Researcher: A lone lysine sits among several arginines in this site on a flavin reductase family protein from Pseudomonadota. The binder is a nanobody, numbered sequentially along its chain.

Target: MSLDTRDFRRALGTFATGVTVVTSRGPGGEPLGVTANSFNSVSLDPPLVLFSLDRGAYSLKAFEAAGVFAINILSERQRHLSEGFARSRSDKWRNVAYEVWDTGAPILTDSLASFECLTHSTHDGGDHVIFVGRVQRLRYSEEGLPLLYFRGGYCALGQTE

Starting nanobody: QVQLQESGGGLVQAGDSLRLSCTTSGSDFRYYSMGWFRQAPGEEREFGASIGGNGYTRYADSVKGRFTISRDNAKNTVYLQMNSLKAEDTAVYYCAAAGEFGSFPYGDPDYWGQGTQVTVSS

Modelled complex:
Amino acid sequence: MSLDTRDFRRALGTFATGVTVVTSRGPGGEPLGVTANSFNSVSLDPPLVLFSLDRGAYSLKAFEAAGVFAINILSERQRHLSEGFARSRSDKWRNVAYEVWDTGAPILTDSLASFECLTHSTHDGGDHVIFVGRVQRLRYSEEGLPLLYFRGGYCALGQTE
Amino acid sequence: QVQLQESGGGLVQAGDSLRLSCTTSGSDFRYYSMGWFRQAPGEEREFGASIGGNGYTRYADSVKGRFTISRDNAKNTVYLQMNSLKAEDTAVYYCAAAGEFGSFPYGDPDYWGQGTQVTVSS
Repeated sequence: MSLDTRDFRRALGTFATGVTVVTSRGPGGEPLGVTANSFNSVSLDPPLVLFSLDRGAYSLKAFEAAGVFAINILSERQRHLSEGFARSRSDKWRNVAYEVWDTGAPILTDSLASFECLTHSTHDGGDHVIFVGRVQRLRYSEEGLPLLYFRGGYCALGQTE
Repeated sequence: QVQLQESGGGLVQAGDSLRLSCTTSGSDFRYYSMGWFRQAPGEEREFGASIGGNGYTRYADSVKGRFTISRDNAKNTVYLQMNSLKAEDTAVYYCAAAGEFGSFPYGDPDYWGQGTQVTVSS
């Protein structure tokens, strides 16, 4: 092994991201959710987005089997949702407000944006699985500021322009 | 809160085996990824091995083939079986727990144990 994992993680952390909660529904209809900052756009035509999920994640098989997911981009006021869905807890959904659109995947209220997807494809990403979603429905807010993640910590958007 | 308690460290000779255990006091153990990290004197803490809630394992190259991580969800315990120990394995070994966001590239594990010393004499 020639690449130090600590250095790789530190280098990746210099790329500031928003924070999302990726949601779906399990085989019994139960809601699924995981915090992720691996969201990215892929294509406008067809409309595609992606995220990646750790192969060790407890919910991986359920996300694969669901065939649907939603990406919920969090506002700065939703850090508590990021922290709640980042941890492996049986009560993740306690006191979480959401609605359901066409797929059954929870659409988190007050997100900056939500993208409801059919799973278009999955790809081997080494120790992750890459999920590409075809966007069927979306909602976005014209107001609000994003929750940001940089160098392993949450931060706020500074002045723009 | 999740609390992690390591045990099984000690002084051994090169070539010996040692088994570390880490027990959690919190609920939801089966949903966490569990890991072992180590820190030699004067060095940064480094990844050794991890095991996901679904059983997926990873190993650092320096320990691959010699160490085996396993978990017993009924006992809320993760194990590190260390075989063919070398002097360079001398370190404080830390148990760690991470939720789904605490994995690559998101940063460090959410919870750490206090550590247990492993010393390998030649």

Modeller: Every structure and binding effect here is computed, not measured. That lysine, target K92, forms a salt bridge with E100 in the binder's CDR3.

Researcher: Binder Y56, in CDR2, rests against target R55, G56 and D127. Is Y to E at position 56 worth synthesizing for tighter binding?

Modeller: No, it is predicted to bind worse, so the parent sequence stays. No reliable pose emerges, but glutamate may lose the ring's packing and repel D127.

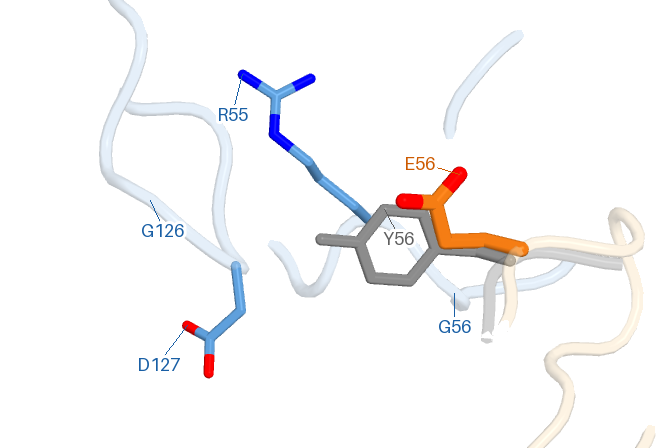
Y to E at position 56, with the old side chain gray, the new one orange, and target R55, G56 and D127 blue. In every panel, a dashed line is a polar contact in that particular model; the text counts only contacts that most of the models share.

Researcher: In CDR1, Y31 contacts target Y58, S88 and S90, while CDR2's R58 pairs with target D54 and D127. Good or bad: Y to R at position 31 with R to K at 58?

Modeller: Good, by prediction, and both carry forward. Arginine keeps the tyrosine's contacts, and lysine keeps both salt bridges. Two CDR2 hydrogen bonds disappear, so the contacts don't explain the gain.

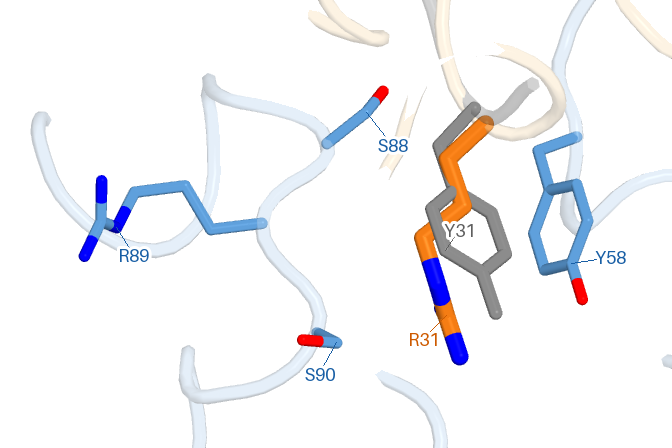
Y to R at position 31, beside target Y58, S88, R89 and S90.

Researcher: Besides R31's contacts, binder G52 and F104 graze target G56 and D54 respectively, and binder D110 pairs with target R87. What's the outcome of R to D at position 31, G to A at 52, F to L at 104 and D to E at 110?

Modeller: A predicted reduction in binding. A52 and L104 gain packing and E110 keeps the bridge, but D31 loses its packing and binder D28 its hydrogen bonds to target S90. A loosened CDR1 may outweigh the gains.

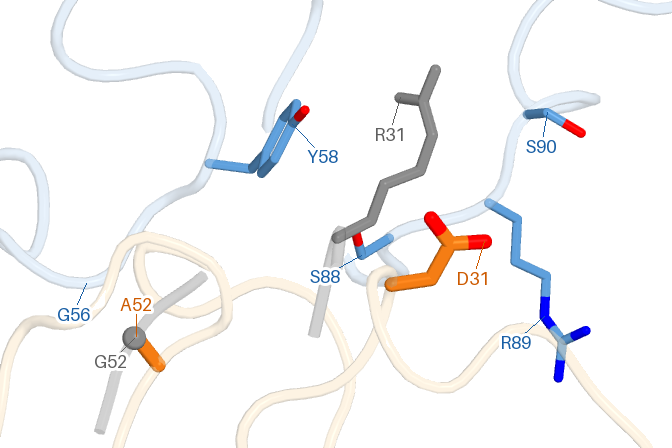
R to D at position 31 and G to A at 52, near target G56, Y58 and S88.

Researcher: CDR3's S103 hydrogen-bonds to target D54. Is S to F at position 103, with R to D at 31, worth making?

Modeller: No, predicted binding is far worse, with no dependable pose. Phenylalanine may be too bulky there, though the aspartate could share the blame.

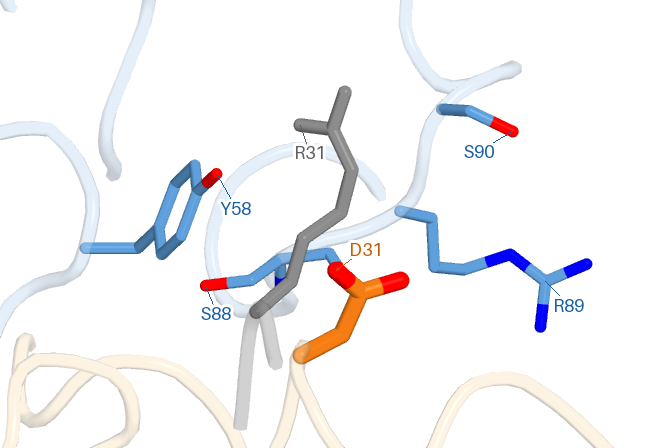
R to D at position 31, beside target Y58, S88 and S90.

Researcher: Binder F101 lies against target T35, A36, N37 and A86, and Y56 retains its starting contacts. Good or bad: Y to I at position 56 with F to M at 101?

Modeller: Bad, by a large predicted margin. I56 keeps only target R55, and M101 only A86. Losing both rings probably leaves less surface covered.

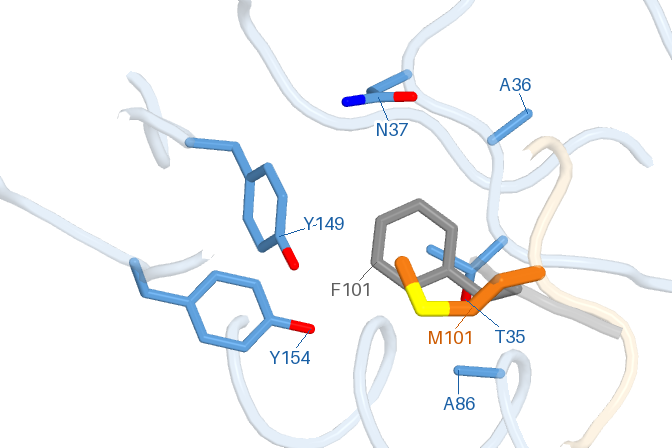
F to M at position 101, among target T35, A36, N37 and A86.

Researcher: Binder R30 contacts target Y58. In CDR3, F104 grazes target D54, P105 meets T5, and Y106's backbone bonds to R9. What comes of R to Y at position 30, F to N at 104, P to N at 105 and Y to F at 106?

Modeller: A predicted improvement, making this the parent sequence. Y30 keeps target Y58, N105 reaches Y149, and binder R31 adds R89, while N104 and F106 touch only lightly. Aromatic packing or a loop freed from proline could help, but neither is isolated.

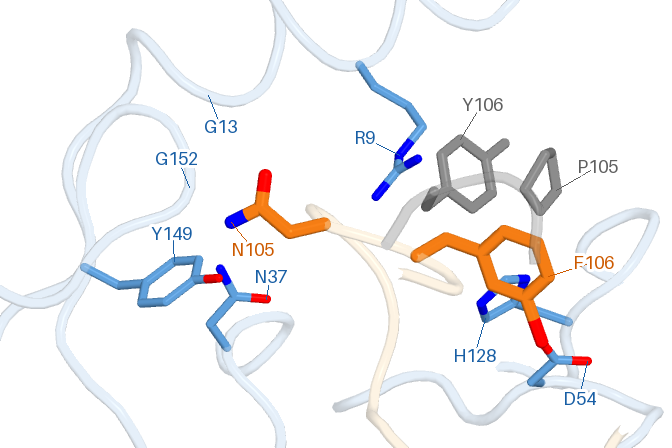
Y to F at position 106 and P to N at 105, near target R9, N37 and Y149.

Researcher: Binder S33 bonds to target G56, G102 bonds to T35, G107 skims R9, and D108 pairs with R9. Is S to T at position 33, G to A at 102, G to R at 107 and D to E at 108 worth synthesizing?

Modeller: Probably not; predicted binding looks unchanged, so the parent sequence stays. A102 adds backbone bonds to target N37 and S38, while T33 loses its hydrogen bond and E108 its bridge. These may cancel.

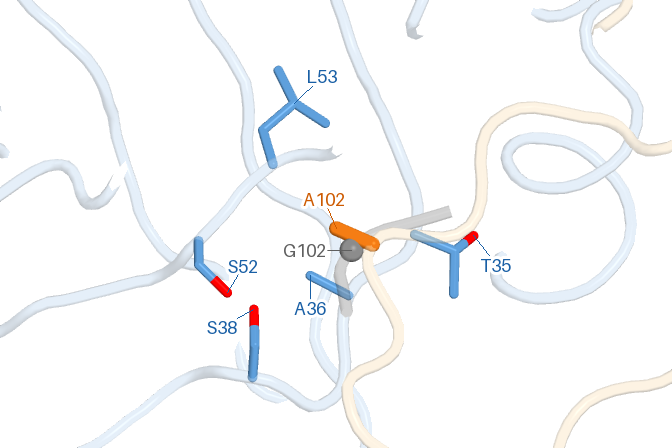
G to A at position 102, near target T35, A36, S38 and L53.

Researcher: CDR1's D28 contacts target R89 and hydrogen-bonds to S90. Binder S103 now brushes target N37, S38, S52 and H128. Good or bad: D to S at position 28 with S to T at 103?

Modeller: Bad, in the prediction. S28 loses the S90 bonds and binder R31 slips off R89, while T103 makes the same faint contacts. That suggests position 28, without proving it.

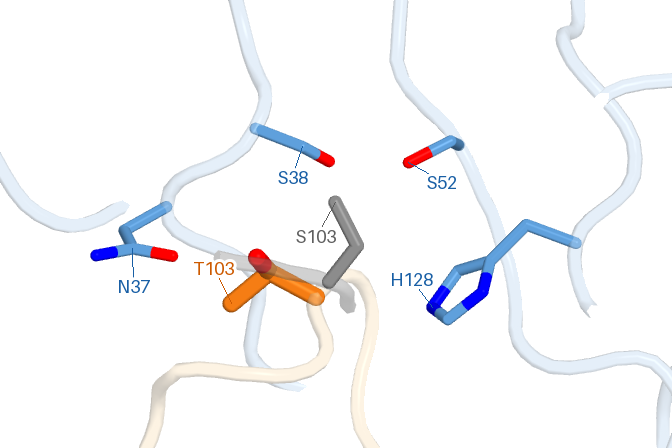
S to T at position 103, among target N37, S38, S52 and H128.

Researcher: Binder Y30 leans on target Y58, and binder Y56 on R55 and G56. What's the outcome of Y to R at position 30 with Y to I at 56?

Modeller: A large predicted reduction. R30 still meets Y58, but I56 loses G56 and binder R31 loses R89. A branched side chain probably covers the target's glycine less well than a flat ring, though both replacements may contribute.

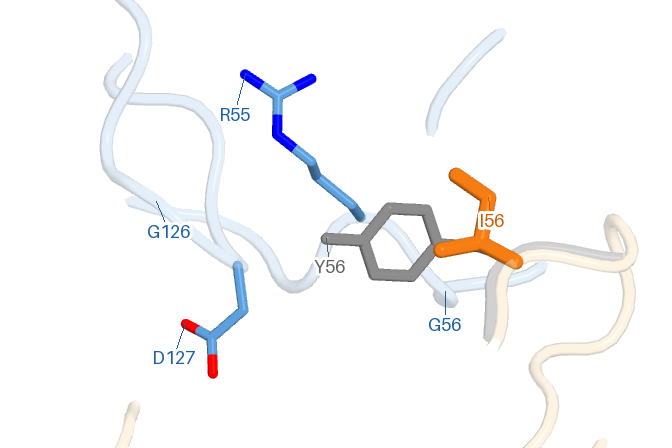
Y to I at position 56, beside target R55, G56 and D127.

Researcher: Binder F101 now contacts target T35 and A86, with D28, Y56 and S103 as just described. Is D to P at position 28, Y to G at 56, F to Y at 101 and S to N at 103 worth making?

Modeller: No, it is expected to bind far worse. P28 loses the S90 hydrogen bonds, position 56 loses steady contact, and Y101 keeps only A86. N103 settles against target N37, apparently too little compensation.

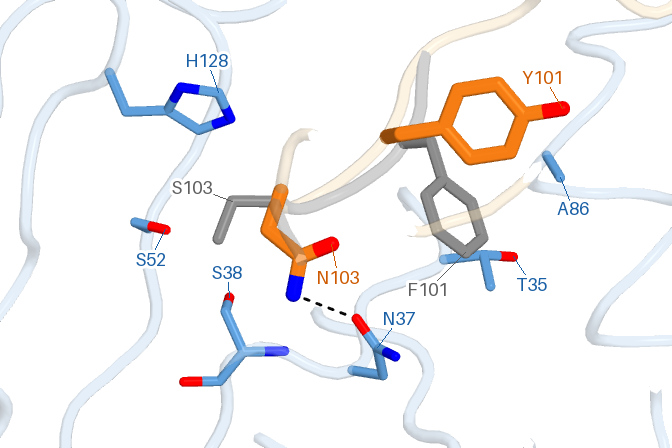
S to N at position 103 and F to Y at 101, near target T35, N37 and A86.

Researcher: Binder R31 spans target Y58 and S88 through S90, S33 bonds to G56, F101 meets T35 and A86, and G107 skims R9. Good or bad: R to N at position 31, S to F at 33, F to L at 101 and G to E at 107?

Modeller: Bad, with a large computed drop. F33 meets target D54 and G56, and E107 meets R9, but N31 holds only S88 and L101 makes only glancing contacts. Lost reach at 31 is one plausible cause.

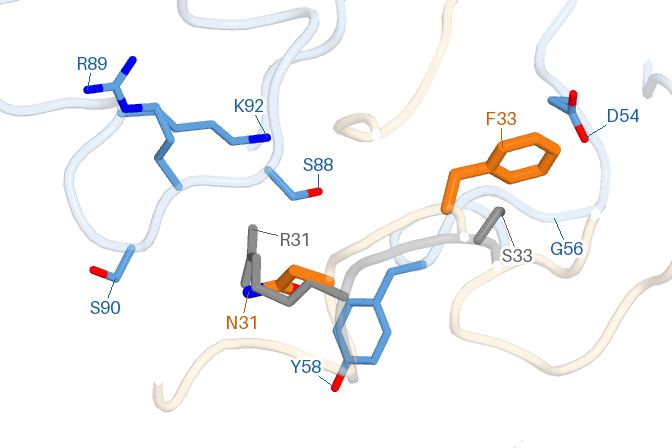
R to N at position 31 and S to F at 33, near target D54, G56, Y58 and S88.

Researcher: What's the outcome of F to L at position 101 alone, replacing the ring against target T35 and A86?

Modeller: No meaningful predicted shift, so F101 stays. Leucine keeps both contacts and adds a backbone bond to target D54. The ring seems dispensable, and this replacement alone doesn't explain the previous drop.

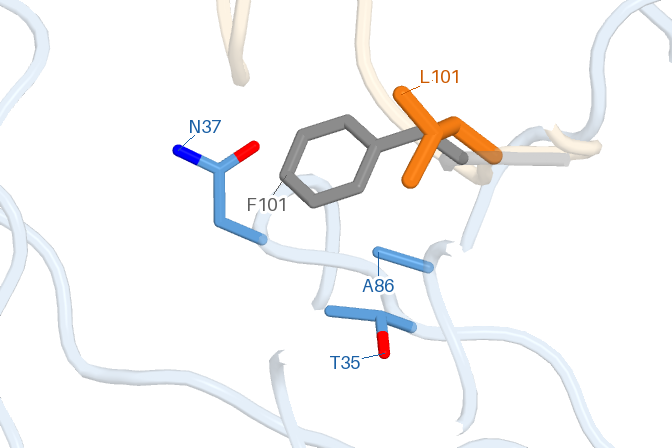
F to L at position 101, beside target T35, N37 and A86.

Researcher: Binder F106 just grazes target R9. Is F to Y at position 106 worth synthesizing?

Modeller: Probably not; modelled binding looks unchanged, and F106 stays. Tyrosine lies against target R9 and L12, but its hydroxyl seems to bring no net benefit.

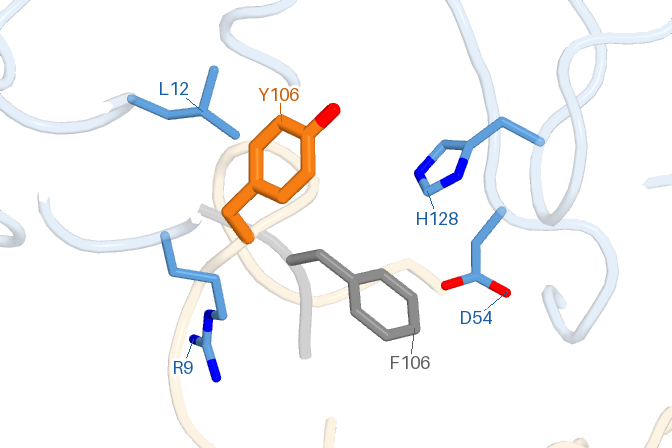
F to Y at position 106, near target R9 and L12.

Researcher: Good or bad: S to G at position 103, removing the side chain that brushes target N37, S38, S52 and H128?

Modeller: Good, by prediction, and it joins the parent sequence. G103's backbone bonds to target H128, G102 gains a backbone bond to N37, and N105 reaches G13. Glycine's small size and flexibility probably let CDR3 settle closer.

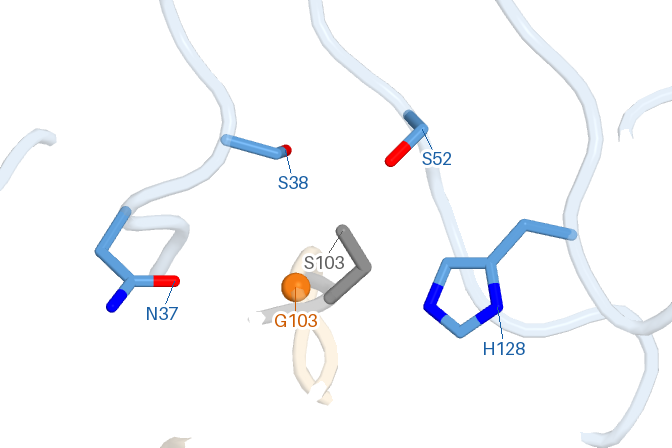
S to G at position 103, among target N37, S38, S52 and H128.

Researcher: Binder E100 pairs with target K92 and hydrogen-bonds to Y58 and S59. Y30 and R31 contact target Y58, R31 also S88 through S90, and N105 bonds to L12 and N37. What comes of Y to F at position 30, R to L at 31, E to W at 100 and N to S at 105?

Modeller: A large predicted reduction, without a trustworthy pose. Tryptophan cannot reproduce glutamate's charged network, a likely cause, though the other replacements may matter too.

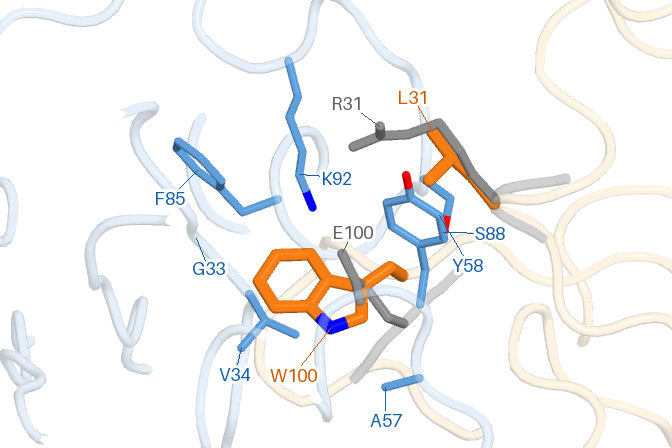
E to W at position 100 and R to L at 31, overlaid on the parent's pose near target Y58, S88 and K92.

Researcher: Binder G102 bonds backbone to backbone with target T35 and N37. Is G to K at position 102 worth making?

Modeller: No, predicted binding is worse. K102 has no stable contact, and its neighbours lose backbone bonds to target H128 and R9. Since alanine keeps the backbone bonding in a combined variant, lysine's length or charge probably displaces the loop.

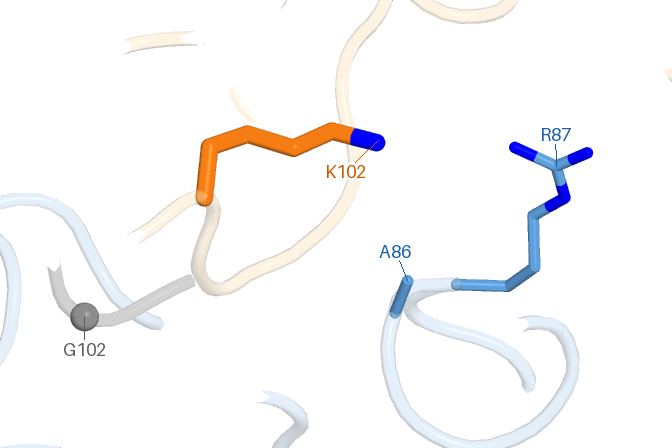
G to K at position 102, with the parent overlaid on the new pose near target A86 and R87.

Researcher: Which design comes out best overall?

Modeller: The variant that introduces G103, predicted to bind far better than the start. It also carries Y30, R31, K58, N104, N105 and F106.

Its sequence: QVQLQESGGGLVQAGDSLRLSCTTSGSDFYRYSMGWFRQAPGEEREFGASIGGNGYTKYADSVKGRFTISRDNAKNTVYLQMNSLKAEDTAVYYCAAAGEFGGNNFGDPDYWGQGTQVTVSS

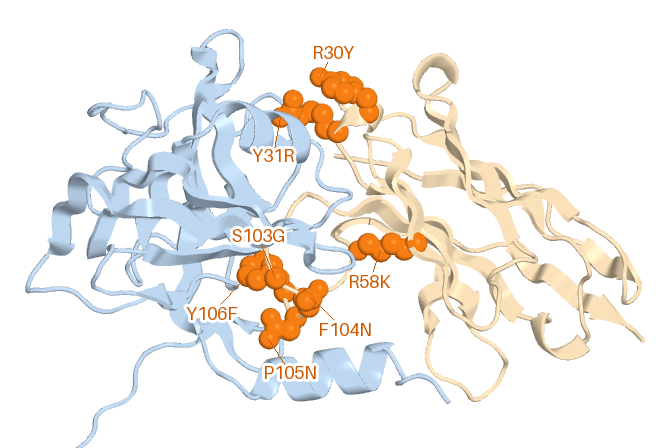
The final complex, target pale blue and binder pale orange, with side chains that differ from the start as orange spheres.

Researcher: What does this target want from a binder?

Modeller: In CDR1, the predictions favor aspartate at 28 bonding to target S90, tyrosine at 30 against Y58, and a long side chain such as arginine at 31 along S88 through S90. In CDR2, they favor tyrosine at 56 over target R55 and G56, and a positive charge at 58 for D54 and D127. Binder E44 and D108 complement the target's helical arginines, though neither is tested alone.

In CDR3, they favor glutamate at 100 facing target K92, phenylalanine or leucine at 101, and glycines at 102 and 103 for close backbone bonding. In the final model, N105 bonds to target L12 and N37, and F106 lies against Y149 and Y154. The predictions argue against an acid at 56 or lysine at 102 and, from combined replacements only, against shortening 31, bulk at 103, or giving up the acids at 28 and 100.